The target is a response regulator receiver protein from Bacteria division CPR2, possibly just one domain of it.

Target sequence: MKVLITDDSEFMRLIIKAALQEVDPNLEIFEAENGDVAVEIYRENRPEMVFLDIIMPVKNGIMAMEEIRQLNPNVKIVIVTSVGQEEMVNKANELGVNAFIPKPFQPQEIKDVFTQLRGM

Starting minibinder: SRKRKVRKRIKKLFKKVRKLMKKYMKQIAKHEGGREEIMKLLKEMLKFYKKMEKIAKKDLSEEDYKKIENNLIQMRMFLEKQIEVLENQ

Predicted complex (target, then binder):
């Protein structure tokens, strides 16, 4: 199973990756530091699940989600972002986000959402 | 220039955090190190993130600060949350 993790923080990506690997150590995990790289990786590799932060420089997570959703309406998209982004949360919901994880999170929240969405 | 020196100073602090983060991730993955060792690593990383946030807010240009602001705040909050959880166990 292929998973894409998008966040501008290297350390946040390491945390999410470690949580996912704890559930399934055989995952093929791709990493992106911004929305442009995320869309490029999606085009090339077509991961089945994408973890996206909304707040990123260059191309934000909403823009990336919109482009990825146009490429594949069935992809599982998990938004991982800060509390207090009401306008962007509403936009993500309009685009059909599959799950939402507010920051700061515990790694168990990543594992729970992954397990739930993988089973769907 | 002064702006370049500030950027180098922040990059140096990120390198220190990267070392600590690797040690932290290794201990969690192998279930090595006691609660006290993990707490020490978290607090040390938090100390560096707070220092970076202070320097960036004070000494970086508004444009450069905006590029890393989210990273600094989000990681500080994450580290604070991990420490809080461990303290309450």
């Amino acid at each position: 199973m292929k998973v894409l993790i998008t966040d501008d923080s290297e350390f946040m990506r390491l945390i999410i990756k470690a949580a996912l690997q704890e559930v399934d150590p055989n995952l093929e995990i791709f990493e992106a530091e911004n929305g442009d790289v995320a869309v490029e990786i999606y085009r090339e590799n077509r991961p089945e699940m994408v973890f996206l932060d909304i707040i990123m420089p260059v191309k934000n997570g909403i823009m990336a989600m919109e482009e990825i959703r146009q490429l594949n309406p069935n992809v599982k998209i998990v938004i991982v972002t800060s509390v207090g982004q009401e306008e962007m949360v509403n936009k993500a919901n309009e685009l059909g986000v599959n799950a939402f994880i507010p920051k700061p999170f515990q790694p168990q929240e990543i594992k729970d959402v992954f397990t739930q969405l993988r089973g769907m | 220039s002064r702006k370049r020196k500030v950027r180098k100073r922040i990059k140096k602090l990120f390198k220190k955090v990267r070392k600590l983060m690797k040690k932290y991730m290794k201990q969690i993955a192998k279930h090595e190190g006691g609660r006290e060792e993990i707490m020490k690593l978290l607090k040390e990383m938090l100390k560096f993130y707070k220092k970076m946030e202070k320097i960036a807010k004070k000494d970086l240009s508004e444009e450069d600060y905006k590029k890393i602001e989210n990273n600094l705040i989000q990681m500080r909050m994450f580290l604070e949350k991990q420490i809080e959880v461990l303290e309450n166990q």

All structures and binding outcomes here came from computational prediction, not measurement.

The predicted effect of M25→I on binding, judged against the starting design, was an improvement. On the binder's first helix, methionine had only grazed target L14, I15 and A18, whereas isoleucine settled against L14 and A18. Binder F14 also gained contact with target F11. The stiffer, branched side chain probably suited this hydrophobic patch better. This variant became the current lead.

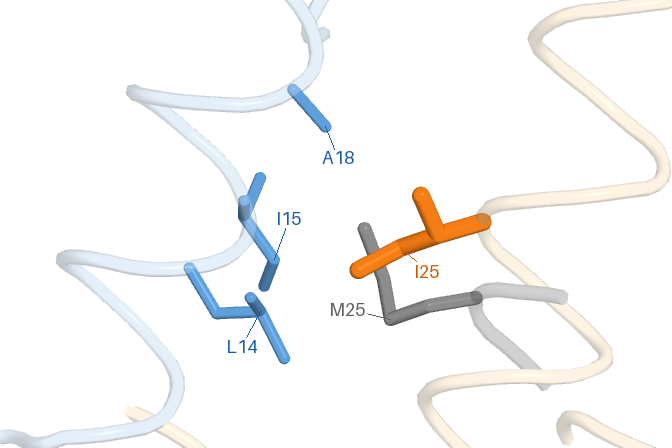
M25→I beside target L14, I15 and A18, with the old side chain in gray, the new one in orange and target residues in blue. Here and below, any dashes link polar atoms that lie close in one sampled model; the discussion ignores those that don't recur across predictions.

For F14→L, the computed call was about unchanged from the current lead. The phenylalanine on helix 1 had rested against target F11, and the smaller leucine hardly reached it, so that ring contact seemed to contribute little. F14 stayed.

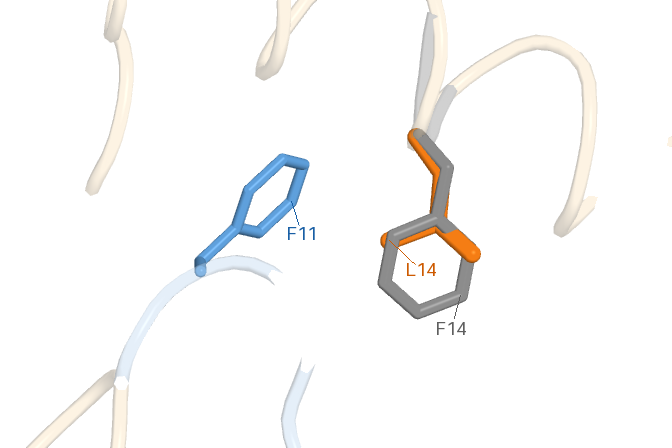
F14→L beside target F11.

M75→Y yielded a looser predicted binder. From helix 3, methionine had reached target F11, M12 and I15, while tyrosine kept only F11. Binder R18 and Y49 lost F11, and helix 1 rearranged its contacts with target L14. A rigid ring probably could not follow this surface as a flexible chain did.

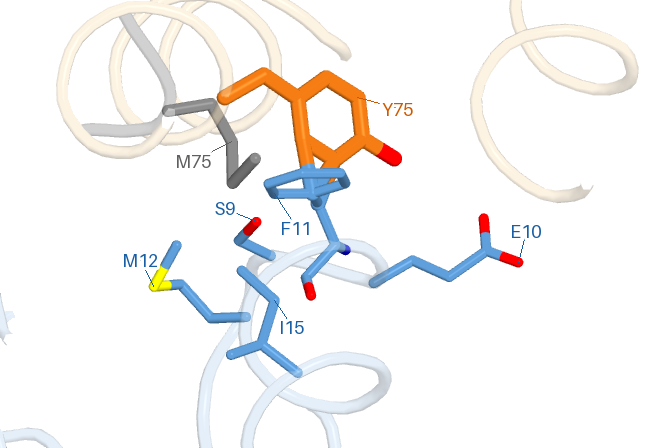
M75→Y with target S9, E10, F11, M12 and I15.

What M21→L/M75→Q/Q82→S did to modelled binding was weaken it. Leucine on helix 1 kept target F11 and I15 and added L14. Glutamine at 75 hydrogen-bonded to target S9 but gave up M12 and I15. Serine at 82, on helix 3, lost the glutamine's hydrogen bonds to target Q106 and the F105 backbone. Either loss could have mattered, but the edits were not separated.

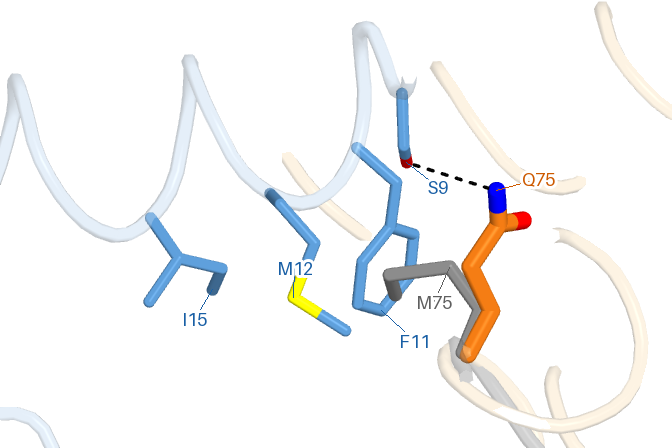
M75→Q with target S9, F11, M12 and I15.

The expected effect of K81→M was roughly neutral. Lysine on helix 3 had lain against target P104, and methionine spread onto F105 and Q106 as well. The broader contact brought no evident gain, and K81 was kept.

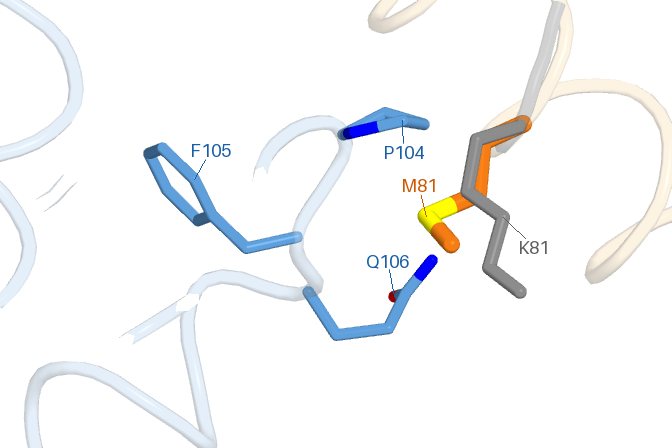
K81→M with target P104, F105 and Q106.

With V85→E, the prediction came back weaker than the current lead. Both side chains, near the end of helix 3, touched target Q106, and binder K81 even gained contacts with target F105 and Q106. The contacts did not explain the drop, though a partly buried charge might have been costly.

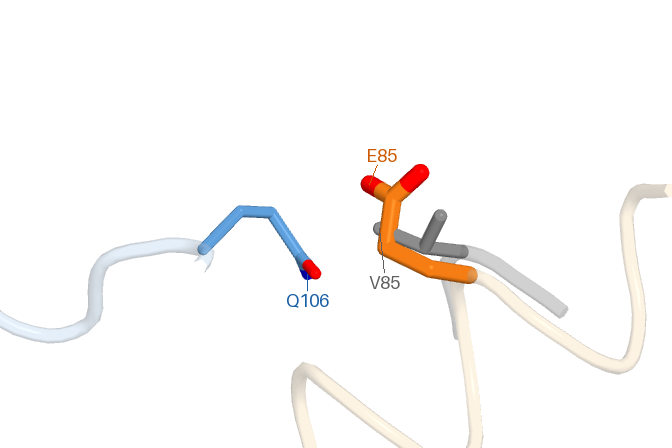
V85→E beside target Q106.

F78→L gave a far looser predicted binder. The phenylalanine on helix 3 had bridged target I15, in one helix, and P107, in another. With leucine, the binder could not be placed reliably. Since leucine is also hydrophobic, the ring's size and flat shape were probably what counted.

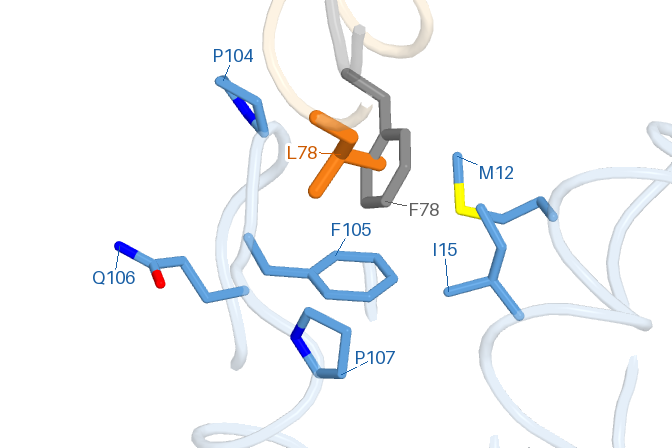
F78→L with target M12, I15 and P104 through P107.

V17→F/F78→V/V85→L sharply weakened computed binding. The original residues had touched target F11 (from 17, on helix 1), I15 and P107 (from 78), and Q106 (from 85). No trustworthy arrangement emerged for the variant. Losing the F78 ring was the likely cause, given the previous result, though the other edits may have contributed.

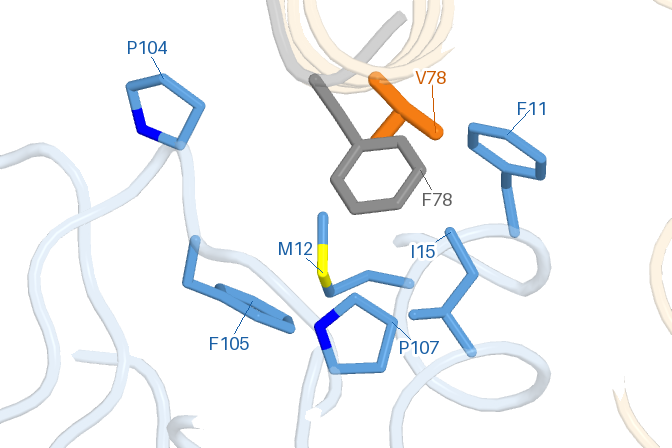
F78→V with target F11, M12, I15, P104, F105 and P107.

The predicted effect of V17→Q/R18→E/V85→Y was a large reduction. Glutamine still touched target F11 and tyrosine still touched Q106. At 18, on helix 1, a salt bridge to target E10 became a close approach of two negative charges. Binder Q82 also lost its hydrogen bond to target Q106. Repulsion was a plausible contributor, but was not tested alone.

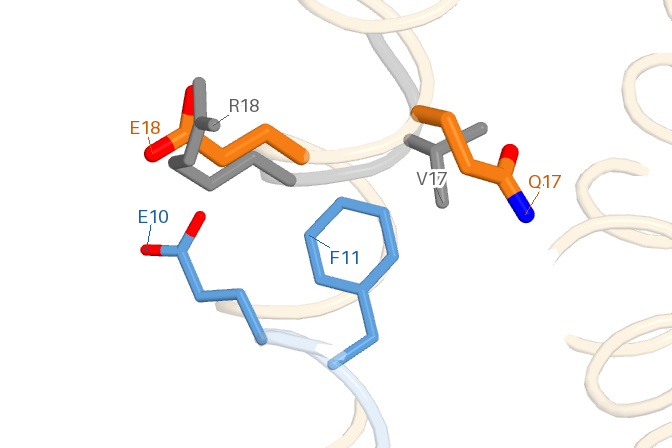
R18→E and V17→Q with target E10 and F11.

For E44→L, the modelled verdict was essentially no change. This helix 2 position made no consistent contact with the target as either residue, which probably explained why removing its charge mattered so little. E44 remained.

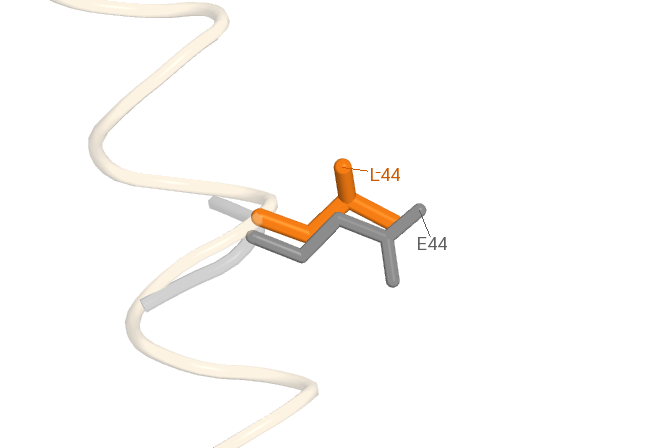
E44→L, with no target residue near enough to draw.

F78→T produced a much looser binder in the prediction. A small, polar side chain replaced the ring between target I15 and P107, and no dependable binding geometry was found. As with leucine, the likely problem was a poorly filled hydrophobic site.

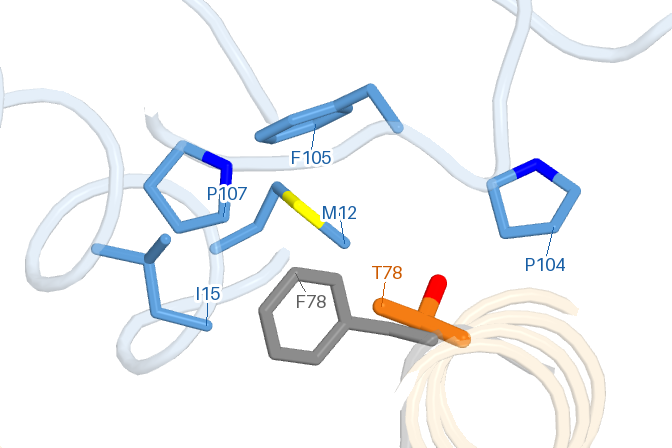
F78→T, with the variant laid onto the earlier design's pose, near target M12, I15, P104, F105 and P107.

What F14→A/F78→I/K81→Y did to expected binding was weaken it greatly. The binder docked differently, and alanine at 14 no longer held target F11. Isoleucine at 78 met target F11, M12 and I15 but not P107. Tyrosine at 81 left target P104 for P107 and a hydrogen bond to E22. The result fitted a need for F78, without isolating it.

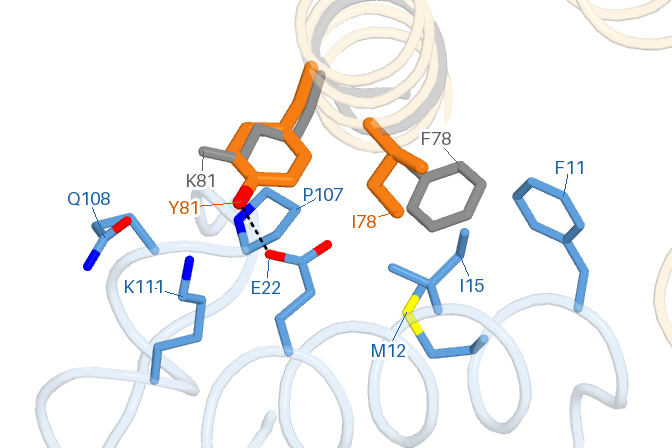
F78→I and K81→Y, with the old binder laid onto the new pose, near target F11, M12, I15, E22 and P107.

The computed effect of R18→N was a steep reduction. Asparagine kept contact with target F11 but lost the salt bridge to E10. Binder F14 also came off target F11, and binder M21 off I15. In this pose, a short polar residue apparently replaced neither arginine's charge nor the support its long chain gave to nearby packing.

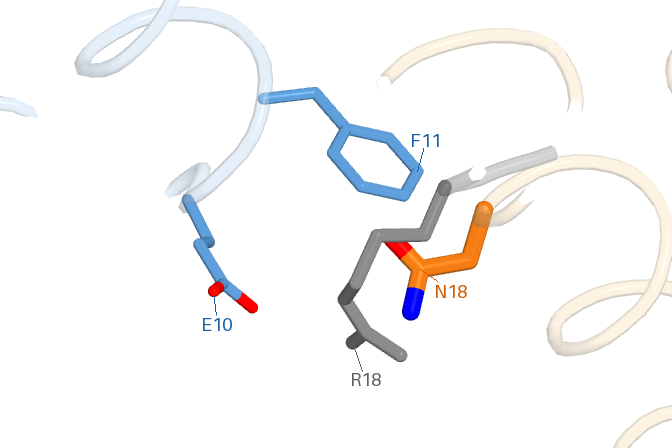
R18→N with target E10 and F11.

For V17→I/I28→F/N71→R, the predicted call was weaker than the current lead. Isoleucine at 17 kept target F11. Phenylalanine at 28, late in helix 1, reached target A18 and P107, where isoleucine had only brushed E22. Arginine at 71, on helix 3, added target D8 to the existing S9 contact. Binder M75, however, lost target M12. The contacts offered no clear explanation for the decline.

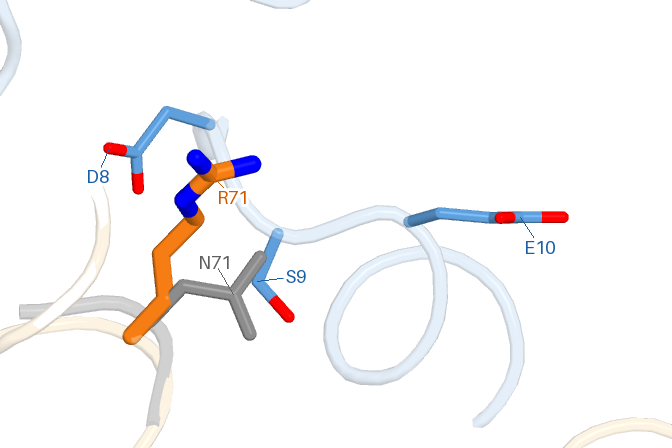
N71→R with target D8, S9 and E10.

F14→M/M21→R/I28→R yielded a far looser modelled binder, with no credible placement on the target. Binder F14 had touched target F11, M21 had covered F11 and I15, and I28 had sat near E22. Forcing a charge into the hydrophobic patch at 21 was a reasonable suspect, though the variant could not prove it.

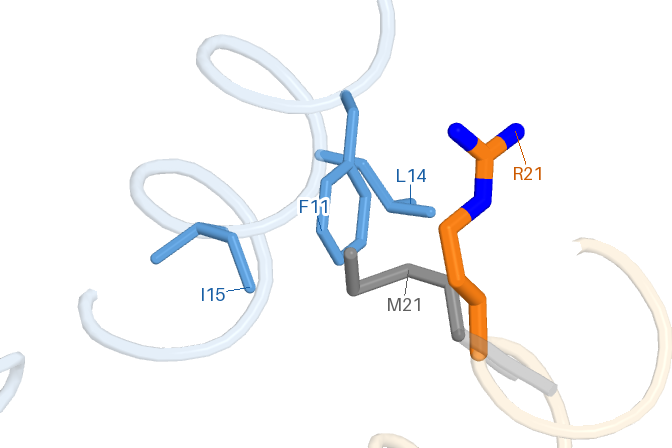
M21→R with target F11, L14 and I15.

M21→W weakened predicted binding severely. Tryptophan touched target F11 and I15 just as methionine had, but binder F14 and Y49 lost F11, and binder N71 lost target S9. The bulky ring probably crowded its neighbors out of position.

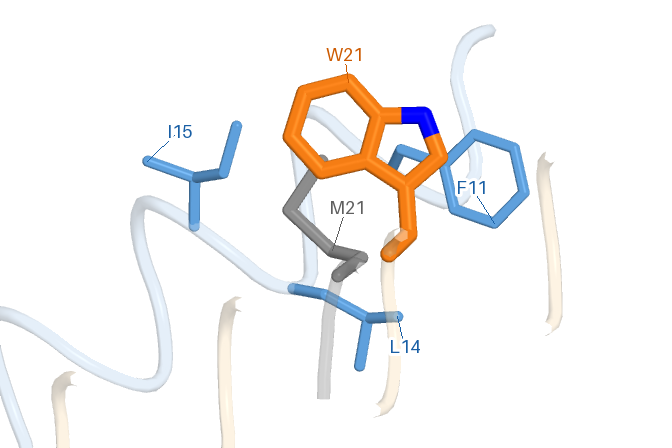
M21→W with target F11, L14 and I15.

The expected effect of V17→F/R18→Y/N71→Q was a reduction. The pose shifted, with phenylalanine at 17 still against target F11. Tyrosine at 18 traded the E10 salt bridge and F11 contact for target L14. Glutamine at 71 moved from target S9 to F11, hydrogen-bonding to its backbone. Binder Y49 lost target F11 and binder M75 lost M12, and the new contacts apparently did not make up the difference.

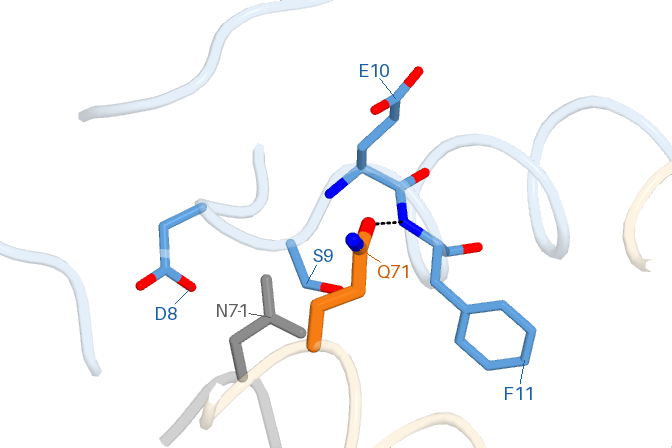
N71→Q with target D8, S9, E10 and F11.

With R18→V/M21→L/K26→R, the computed call was an improvement over the current lead. Valine gave up the E10 salt bridge and lay against target L14, while leucine added L14 to its F11 and I15 contacts. Arginine at 26, on helix 1, reached target E22, which lysine had not steadily touched. The pose shifted, bringing binder F14 onto target E10 and L14 and binder I28 onto P107, though binder I25 lost L14 and Y49 lost F11. Hydrophobic packing around target L14 may have made the salt bridge dispensable, but no single edit could be credited. All three were carried forward as the current lead.

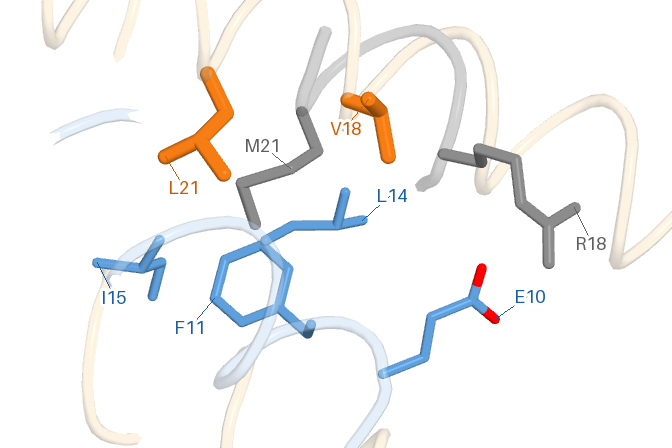
M21→L and R18→V with target E10, F11, L14 and I15.

V18→I/M75→A/F78→T gave a far looser predicted binder than that lead. The pose shifted again. Isoleucine at 18 added target E10 and F11 to L14, and alanine at 75 still touched F11. Threonine at 78 lost the ring's hold on target F11, I15 and P107 and only skimmed M12, P104 and F105. Binder R26 and I28 lost their target contacts too. F78→T had been very damaging alone, making it the likeliest cause.

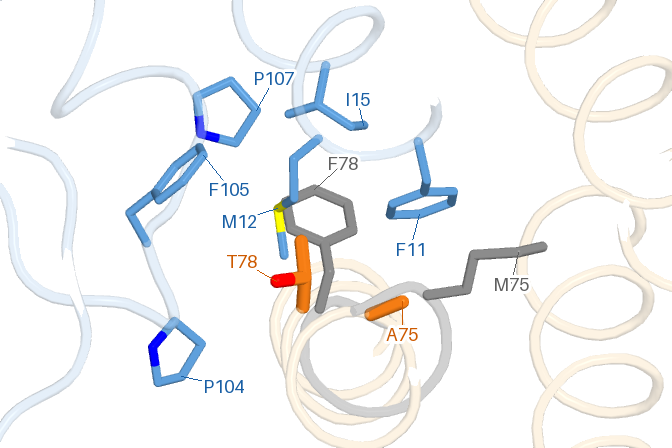
F78→T and M75→A with target F11, M12, I15, P104, F105 and P107.

The best design overall carried R18→V/M21→L/M25→I/K26→R. It was predicted to bind far better than the starting design, with a confidently modelled interface.

Final sequence: SRKRKVRKRIKKLFKKVVKLLKKYIRQIAKHEGGREEIMKLLKEMLKFYKKMEKIAKKDLSEEDYKKIENNLIQMRMFLEKQIEVLENQ

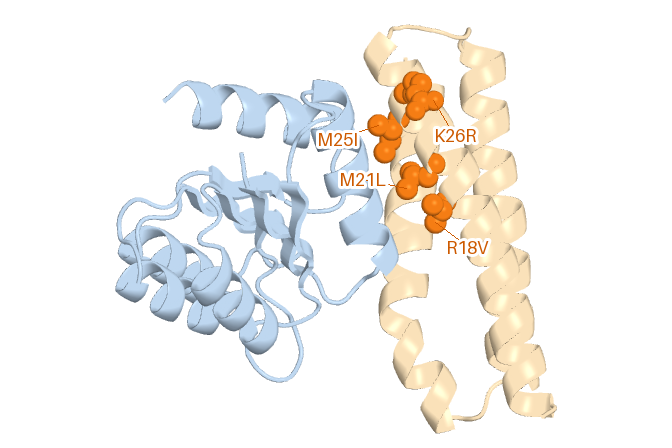
The final complex, with the target in pale blue, the binder in pale orange and side chains changed from the start as orange spheres.

The predictions favored a binder that covered the target's hydrophobic F11, L14, I15 and P107 using helices 1 and 3. The clearest preference was for phenylalanine at binder position 78, since every variant with a smaller residue there fared far worse. Flexible methionine suited 75, and medium-sized aliphatic residues suited 21 and 25. Position 18 worked as arginine paired with target E10 or, in the improved combination, as valine against target L14.

Around that core, the favored design placed binder F14 over target E10, F11 and L14, R26 beside target E22, and I28 against target P107. Polar side chains on helix 3 supplied hydrogen bonds: N70 to target D8, N71 to S9 and the E10 and F11 backbone, Q74 to K103, and Q82 to Q106 and the F105 backbone. None of those polar residues was edited alone, so their individual value remained uncertain.

The predictions argued against shrinking 78, tryptophan at 21, tyrosine at 75, asparagine at 18 and glutamate at 85. Less directly, they also disfavored a charge at 21 or an acid facing target E10. Positions 14, 44 and 81 tolerated the single edits tried, and extra contacts alone did not guarantee better predicted binding.